# Nanobody changes against a Eubacteriales aspartyl protease

A proline set in a helix marks this site on the target, an aspartyl protease from Eubacteriales. The site also takes in hydrophobic side chains on strands and loops, along with several glutamates and aspartates.

Target sequence: MEKLIYKNGLLYTNVFLSHDGKEVIVEDVIIDTGAFHTIISPVFLEKLDTEVSLDDEIINAYGLGGGMCSSLRKRIDKIGIGGINIEDMRIDFGEIDPEDRVNGLIGLDFLKAAKIIIDIDENKIFLKD

Starting nanobody sequence: EVQLVESGGGVVQPGGSLRLSCAASGFTAILEIDYWYRQAAGIERELIAAITDNGSTKYVDSVKGRFTISRDNSENTMYLQMNSLRAEDTGLYYCARWALFRSPSGRYRSIASWGQGTLVTVSS

Computed backbone of the complex, before any changes:
């Protein structure tokens, strides 16, 4: 069971990333069941100080205003919320929220892989089982 | 934004060498990752080499030991030194850059830029 922070109409958490022996905590990440791909602000890729990988993929996207942005889709050794961890997940590092100072979105890729139950009334998440 | 211009392509015999250049112009970035891709006729574009601004490099097995990716940060230019060229190396070579920067509004932005490509032909 992990507690979420309800503020500004959104559910926030801290996300742990580990890759190539480096670790970072990403604060102000929202739980977003309306998104499939988990995406993290690219500044945290810089903070991980990671090596380049041939499995990296450039993902082009267009925002609501039609502007292009490009995410880097990268396999990360570990991503977690509290004690709930997924290994070897492909995370997008890219532009998320031009206005709200959100550092990331946890999408269905994480939520389904981790078999998460979300309790919206009490602002918390559980593992199924 | 960032503009990339490749040069150095041409016709060379098997076993020969070429040096490709990719000159970049545009913003100062927080993090840059540079790539070389190649595309042979009828084949999907393939990533062949990558380098970060801190010097980390990777190569696909088919070019490892023959190709060297490098950067000159003072001239904002990346290079691909191609040695021991083979007929299967023939193709259109593209550079690309994924860059992280901070916009004037204070937001972190990321964008990829692509060059137009430079043709390498390896033929006897």
């Amino acid at each position: 069971m992990e507690k979420l922070i309800y503020k500004n109409g959104l559910l926030y958490t801290n996300v742990f990333l580990s890759h190539d022996g480096k670790e970072v905590i990403v604060e102000d990440v929202i739980i977003d069941t309306g998104a499939f791909h988990t995406i993290i602000s690219p500044v945290f890729l810089e903070k991980l100080d990671t090596e380049v990988s041939l499995d990296d993929e450039i993902i082009n996207a267009y925002g609501l205003g039609g502007g292009m942005c490009s995410s880097l889709r990268k396999r990360i050794d570990k991503i977690g919320i509290g004690g709930i961890n997924i290994e070897d997940m492909r995370i997008d590092f890219g532009e998320i929220d031009p206005e709200d100072r959100v550092n990331g979105l946890i999408g269905l890729d994480f939520l389904k892989a981790a078999k998460i139950i979300i309790d919206i009334d009490e602002n918390k998440i559980f593992l199924k089982d | 934004e960032v503009q990339l211009v490749e040069s150095g392509g041409g016709v060379v015999q098997p076993g020969g060498s070429l040096r490709l250049s990719c000159a970049a112009s545009g913003f100062t970035a927080i993090l840059e990752i540079d790539y070389w891709y190649r595309q042979a006729a009828g084949i999907e574009r393939e990533l062949i080499a990558a380098i970060t601004d801190n010097g980390s490099t990777k190569y696909v097995d088919s070019v490892k030991g023959r190709f060297t990716i490098s950067r000159d940060n003072s001239e904002n230019t990346m290079y691909l030194q191609m040695n021991s060229l083979r007929a299967e190396d023939t193709g259109l070579y593209y550079c690309a850059r994924w860059a992280l920067f901070r916009s004037p509004s204070g937001r972190y932005r990321s964008i990829a830029s692509w060059g137009q490509g430079t043709l390498v032909t390896v033929s006897s």

All structures here are computer models, and the effects on binding are predicted from them rather than measured. Numbering is sequential along each chain and follows no antibody scheme.

In the starting model, the binder's CDR1 rests on target Leu45, Glu46 and Ile58, its CDR2 meets the target loop from Glu51 to Leu54, and its CDR3 spans target Pro42, Ser70 and Glu95. Each mutant is made from, and compared with, the best binder so far, called the reference.

1. Compared with the reference, the binder carrying Ile111 to Val shows essentially no change in predicted affinity. The isoleucine only grazes target Met68 and Ser70, and valine still grazes Ser70. Binder Arg109 loses a hydrogen bond to the target Met68 backbone at no apparent cost. The starting design remains the reference.

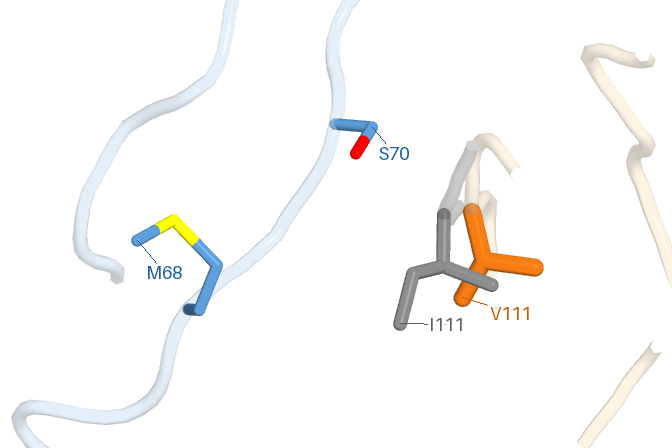
Ile111 to Val beside target Met68 and Ser70, with the old side chain gray, the new one orange and target residues blue. Only one of the repeated predictions is pictured each time, with dashes for its possible hydrogen bonds; only those that persist from model to model count as bonds in the text.

2. The mutant with Ile33 to Ser and Ser110 to Gln, assessed against the target, has a large predicted loss in affinity. Binder Ile33 lightly touches target Val52 and Leu72, while binder Ser110 sits against target Pro42 and hydrogen-bonds to the backbone of target Ser70. The mutant cannot be placed reliably. Glutamine may be too long for this spot, though either change could be responsible.

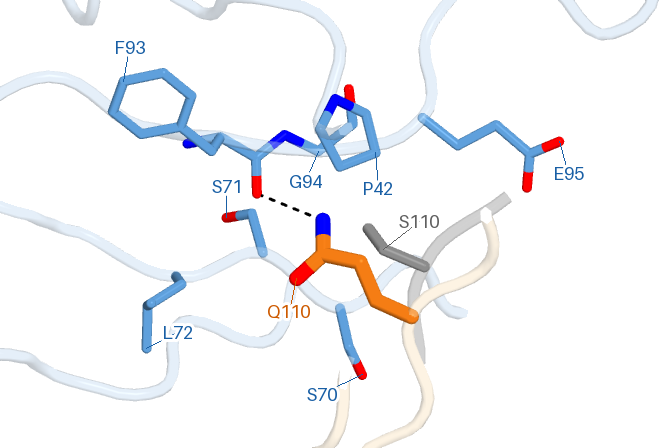
Ser110 to Gln among target Pro42, Ser70, Phe93 and Glu95.

3. Predicted affinity for Trp98 to Phe with Ala112 to Asp is severely compromised. The tryptophan lies against target Pro42, Leu45 and Leu72 and hydrogen-bonds to the target Ser70 backbone, while the alanine rests on target Ile58. No dependable complex emerges. A smaller ring without a hydrogen-bond donor and a charge beside a hydrophobic residue are both plausible causes.

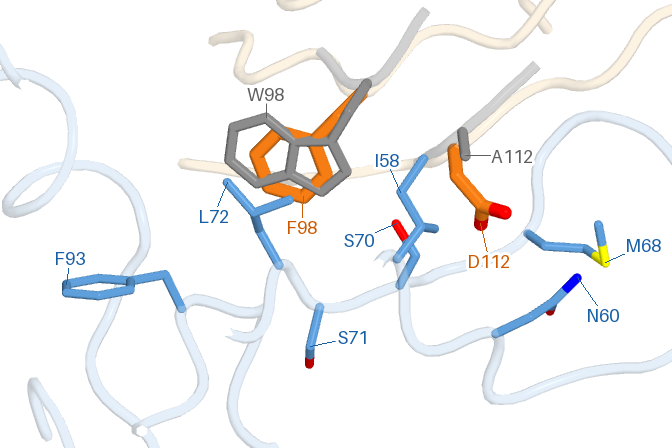
Trp98 to Phe and Ala112 to Asp near target Ile58, Ser70 and Leu72.

4. Relative to the reference, the binder carrying Trp98 to His and Ile111 to Ser shows a large loss of predicted affinity. Its position on the target is uncertain. Histidine probably covers the target's Leu45 and Leu72 less well than tryptophan does. Binder Ile111 makes only glancing contact, but its polar replacement may also contribute.

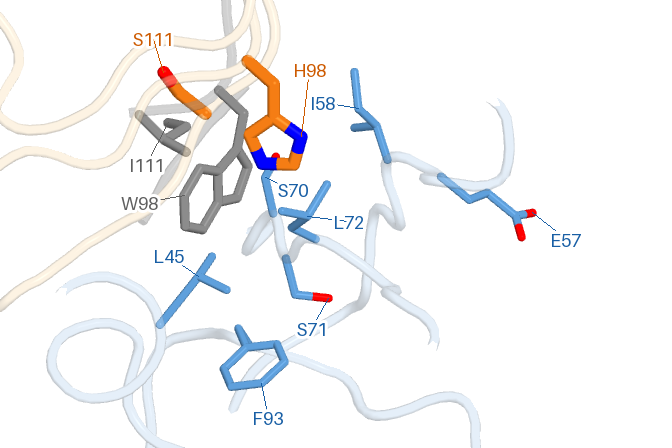
Trp98 to His and Ile111 to Ser near target Leu45, Ile58, Ser70 and Leu72.

5. The mutant with Leu100 to Asp and Arg107 to Lys has a large computed loss in affinity. In the reference, the leucine leans on target Pro42 and the arginine on target Pro98. The mutant gives no trustworthy arrangement. Aspartate could be a poor match for a proline ring on an acidic surface, but its effect is not isolated.

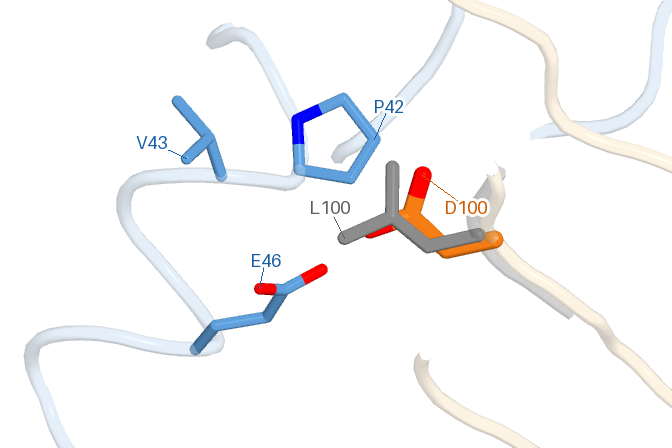
Leu100 to Asp beside target Pro42, Val43 and Glu46.

6. Modelled affinity for Trp98 to Arg alone is severely compromised. The model no longer settles on a way of binding. Although the site is acidic, a flexible, positive side chain apparently cannot replace the broad ring against target Pro42, Leu45 and Leu72.

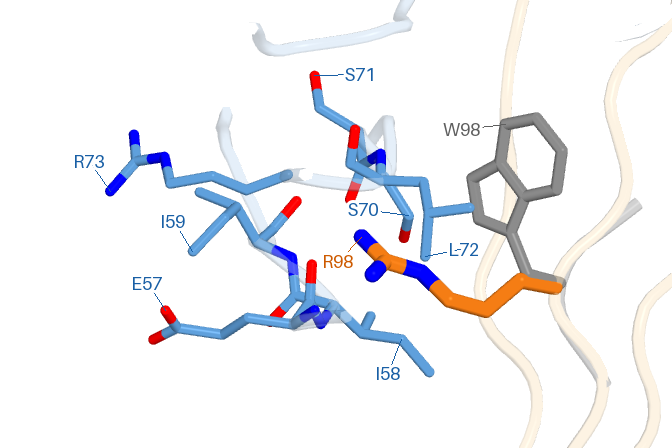
Trp98 to Arg, with the mutant laid onto the earlier design's position, near target Ile58, Ser70 and Leu72.

7. Against the reference, the binder carrying Ser110 to Tyr shows a large loss of predicted affinity. Serine fits beside target Pro42 while bonding to the backbone of target Ser70, and with tyrosine no convincing complex forms. Together with the glutamine mutant, this suggests there is little room at binder position 110.

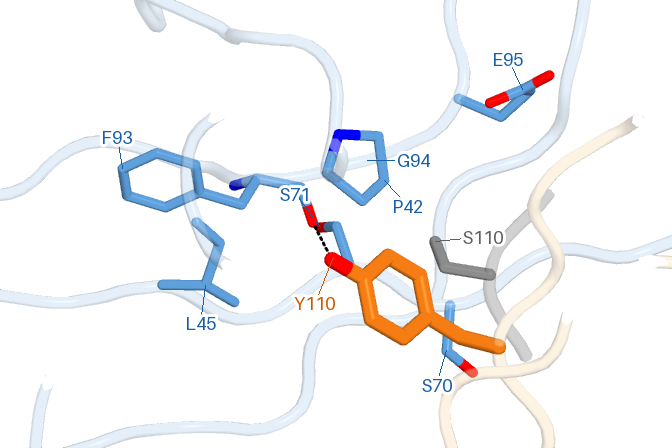
Ser110 to Tyr among target Pro42, Leu45, Ser70 and Glu95.

8. The mutant with Ala50 to Leu and Lys58 to Val has a large predicted loss in affinity. Both original residues touch target Val52, and the lysine also lies along target Leu54 and forms a salt bridge with target Glu51. The mutant's placement is unresolved, so crowding by leucine and loss of the charge pair both remain possible explanations.

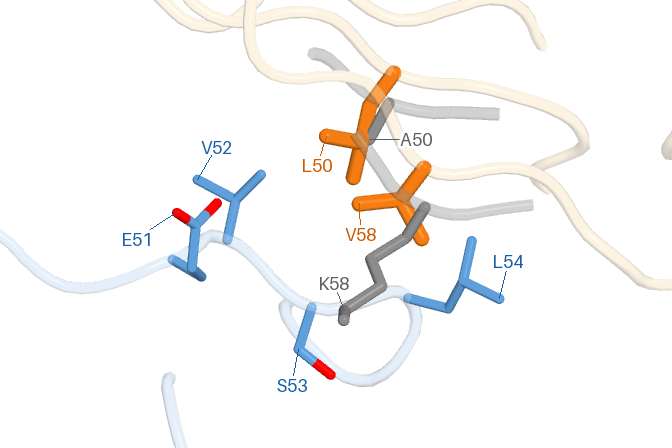
Lys58 to Val and Ala50 to Leu beside target Glu51, Val52 and Leu54.

9. Predicted affinity for Tyr108 to Thr is greatly improved. Tyrosine rests on target Val43, whereas threonine keeps that contact and also touches and hydrogen-bonds to target Glu46. Its shorter reach seems to put a hydroxyl where the helix can use it. The binder shifts: its Leu31 and Ile33 settle on target Val52 and its Tyr35 bonds to the target Asp56 backbone, while its Leu47 leaves target Leu54 and its Ala50 and Lys58 leave Val52. This mutant becomes the reference.

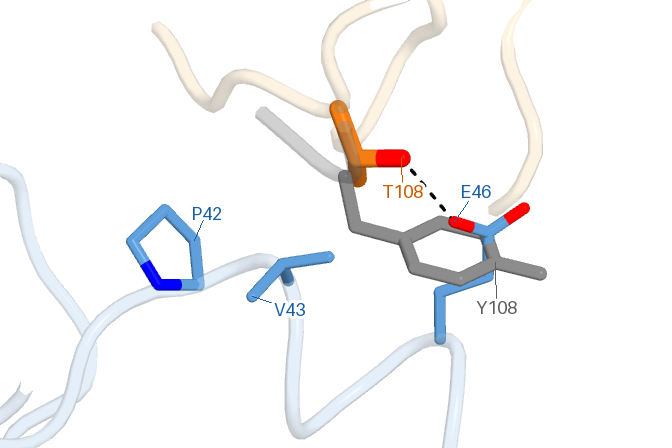
Tyr108 to Thr, with the old binder laid onto the new position, beside target Pro42, Val43 and Glu46.

10. Compared with the reference, the binder carrying Thr52 to Ile and Ser56 to Arg shows a large loss of modelled affinity. Both small residues touch target Leu54, and neither replacement does. Isoleucine stays on target Val52 and arginine pairs with target Glu51, but the binder moves, breaking the bond from its Tyr35 to target Asp56 and a salt bridge from its Lys58 to target Asp55. The new charge pair apparently cannot offset the disturbed fit.

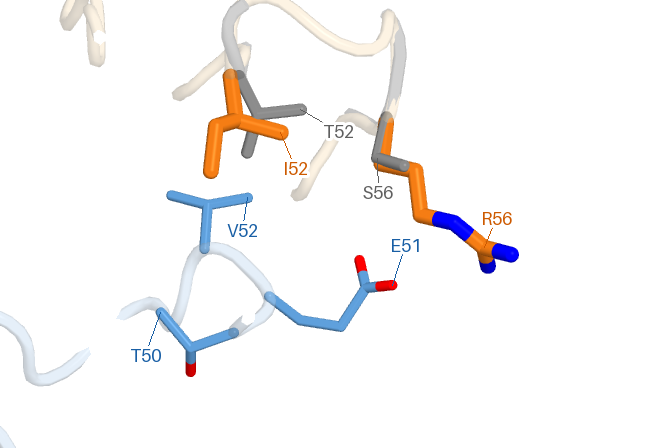
Thr52 to Ile and Ser56 to Arg, with the old binder laid onto the new position, near target Thr50, Glu51 and Val52.

11. The mutant with Ser103 to Asp and Ser110 to Gly has a predicted gain in affinity. Binder position 103 makes no lasting target contact with either residue. Ser110 of the binder touches target Pro42 and bonds through its backbone to target Glu95, whereas glycine only skims target Pro42 and Ser70. Binder Arg107 gains a salt bridge with Glu95. Glycine may let CDR3 settle more comfortably, but neither change is tested alone. Both carry forward.

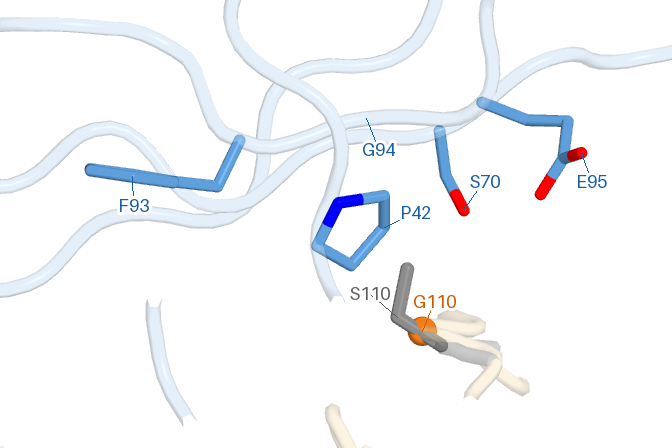
Ser110 to Gly among target Pro42, Ser70 and Glu95.

12. Computed affinity for Lys58 to Asn is severely compromised. Lysine bonds to the backbone of target Leu54 and pairs with target Asp55. The shorter, neutral asparagine still touches Leu54 but bonds to the target Val52 backbone instead. The binder shifts, its Leu31 and Ile33 leaving Val52 and its Tyr35 losing the bond to target Asp56. Lysine's reach and charge probably hold the binder in register on this loop.

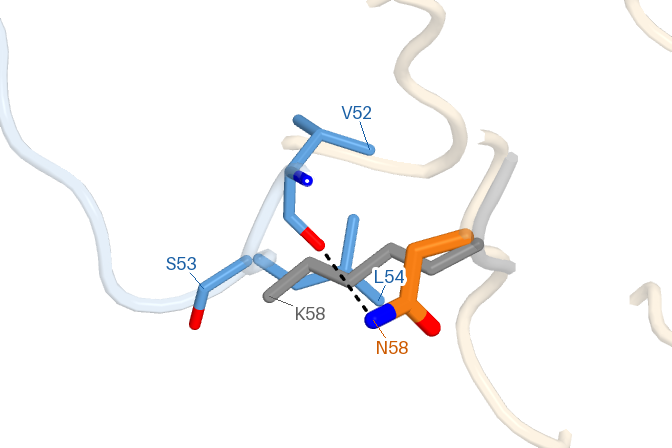
Lys58 to Asn, with the old binder laid onto the new position, beside target Val52, Ser53 and Leu54.

13. Relative to the reference, the binder carrying Ala99 to Ser and Thr108 to Trp shows a large loss of predicted affinity. Neither residue at binder position 99 consistently meets the target. Tryptophan keeps target Val43 but gives up the hydrogen bond to target Glu46, and the shifted binder loses contacts on target Val52, Leu54 and Asp56. The bulky ring is the likelier cause, though the serine is not ruled out.

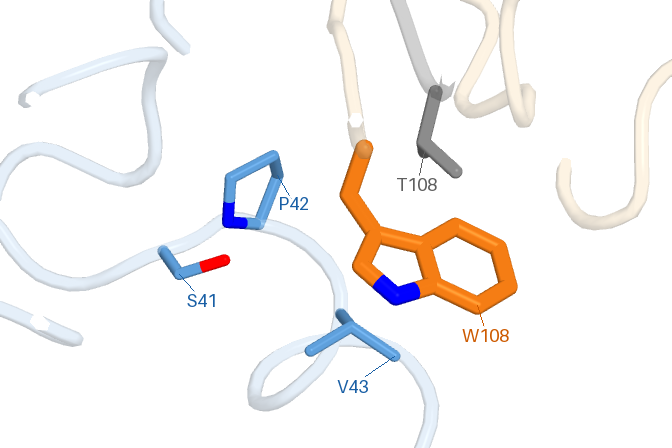
Thr108 to Trp, with the old binder laid onto the new position, near target Ser41, Pro42 and Val43.

14. The mutant with Arg97 to Lys and Arg102 to Ser has about the same predicted affinity as the reference. Either residue at binder position 97 just brushes target Ile58. Serine drops the salt bridge between binder Arg102 and target Glu46, which suggests that this pair adds little. Neither change is kept.

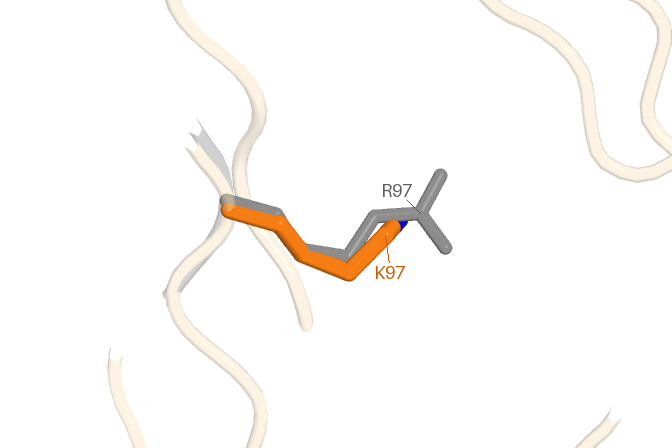
Arg97 to Lys, with no target residue close enough to be drawn.

15. Predicted affinity for Thr108 to Tyr with Gly110 to Ser is compromised. Both changes restore starting residues. Serine makes hydrogen bonds with target Ser70 and Glu95, but tyrosine lacks the one to target Glu46. The binder shifts, losing its Leu31 contact with target Val52 and its Tyr35 bond to target Asp56. Overall seating seems to matter more than the regained bonds.

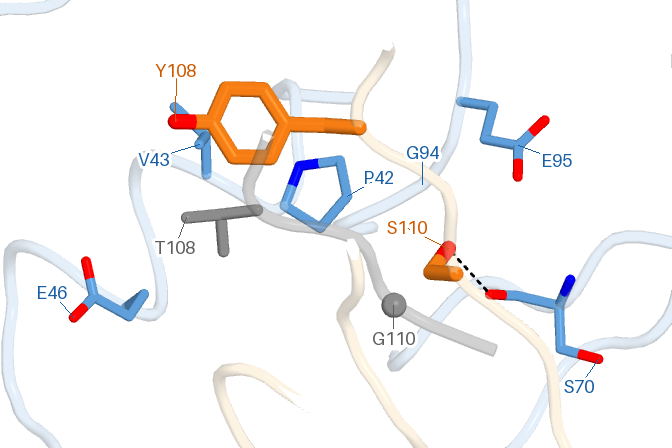
Gly110 to Ser and Thr108 to Tyr near target Val43, Glu46, Ser70 and Glu95.

16. Compared with the reference, the binder carrying Glu32 to Phe and Asn54 to Arg shows a gain in predicted affinity. Binder position 32 only grazes target Val52 before and after. Asparagine scarcely reaches target Glu51, whereas arginine lies against it and forms a salt bridge. Binder Trp98 also gains contact with target Ser71. Removing a negative charge and adding a positive one may both suit this acidic site, and both changes are kept.

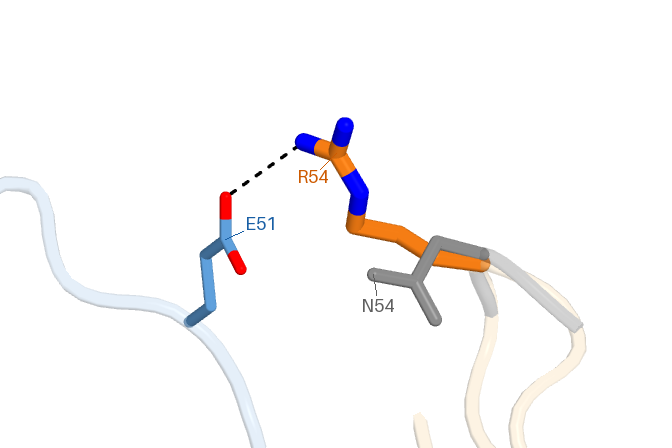
Asn54 to Arg beside target Glu51.

The best design is mutant 16, predicted to bind far better than the start and modelled with a confident interface. It carries Glu32 to Phe, Asn54 to Arg, Ser103 to Asp, Tyr108 to Thr and Ser110 to Gly.

Final nanobody sequence: EVQLVESGGGVVQPGGSLRLSCAASGFTAILFIDYWYRQAAGIERELIAAITDRGSTKYVDSVKGRFTISRDNSENTMYLQMNSLRAEDTGLYYCARWALFRDPSGRTRGIASWGQGTLVTVSS

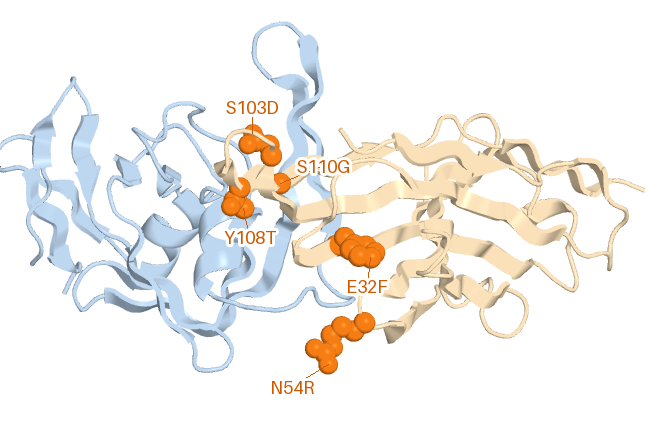
The final complex, with the target pale blue, the binder pale orange and side chains that differ from the start as orange spheres.

Against this target, the predictions favor a hydrophobic core bordered by positive charges. In the core, binder Trp98 covers target Leu45, Ile58 and Leu72, with binder Leu100 on target Pro42, binder Ala112 on target Ile58, and binder Leu31 and Ile33 on target Val52. Around it, long basic side chains reach acidic partners: binder Lys58 to target Asp55, binder Arg54 to target Glu51, and binder Arg107 and Arg109 to target Glu95.

Elsewhere on the binder, the predictions favor small residues: threonine at 108 to bond with target Glu46 and, on the evidence of paired changes, glycine at 110, threonine at 52 and serine at 56. They argue against replacing Trp98, shortening Lys58, or putting bulky side chains at 108 or 110. An added salt bridge or hydrogen bond is not expected to help if it comes at the cost of the fit along the target loop from Val52 to Asp56.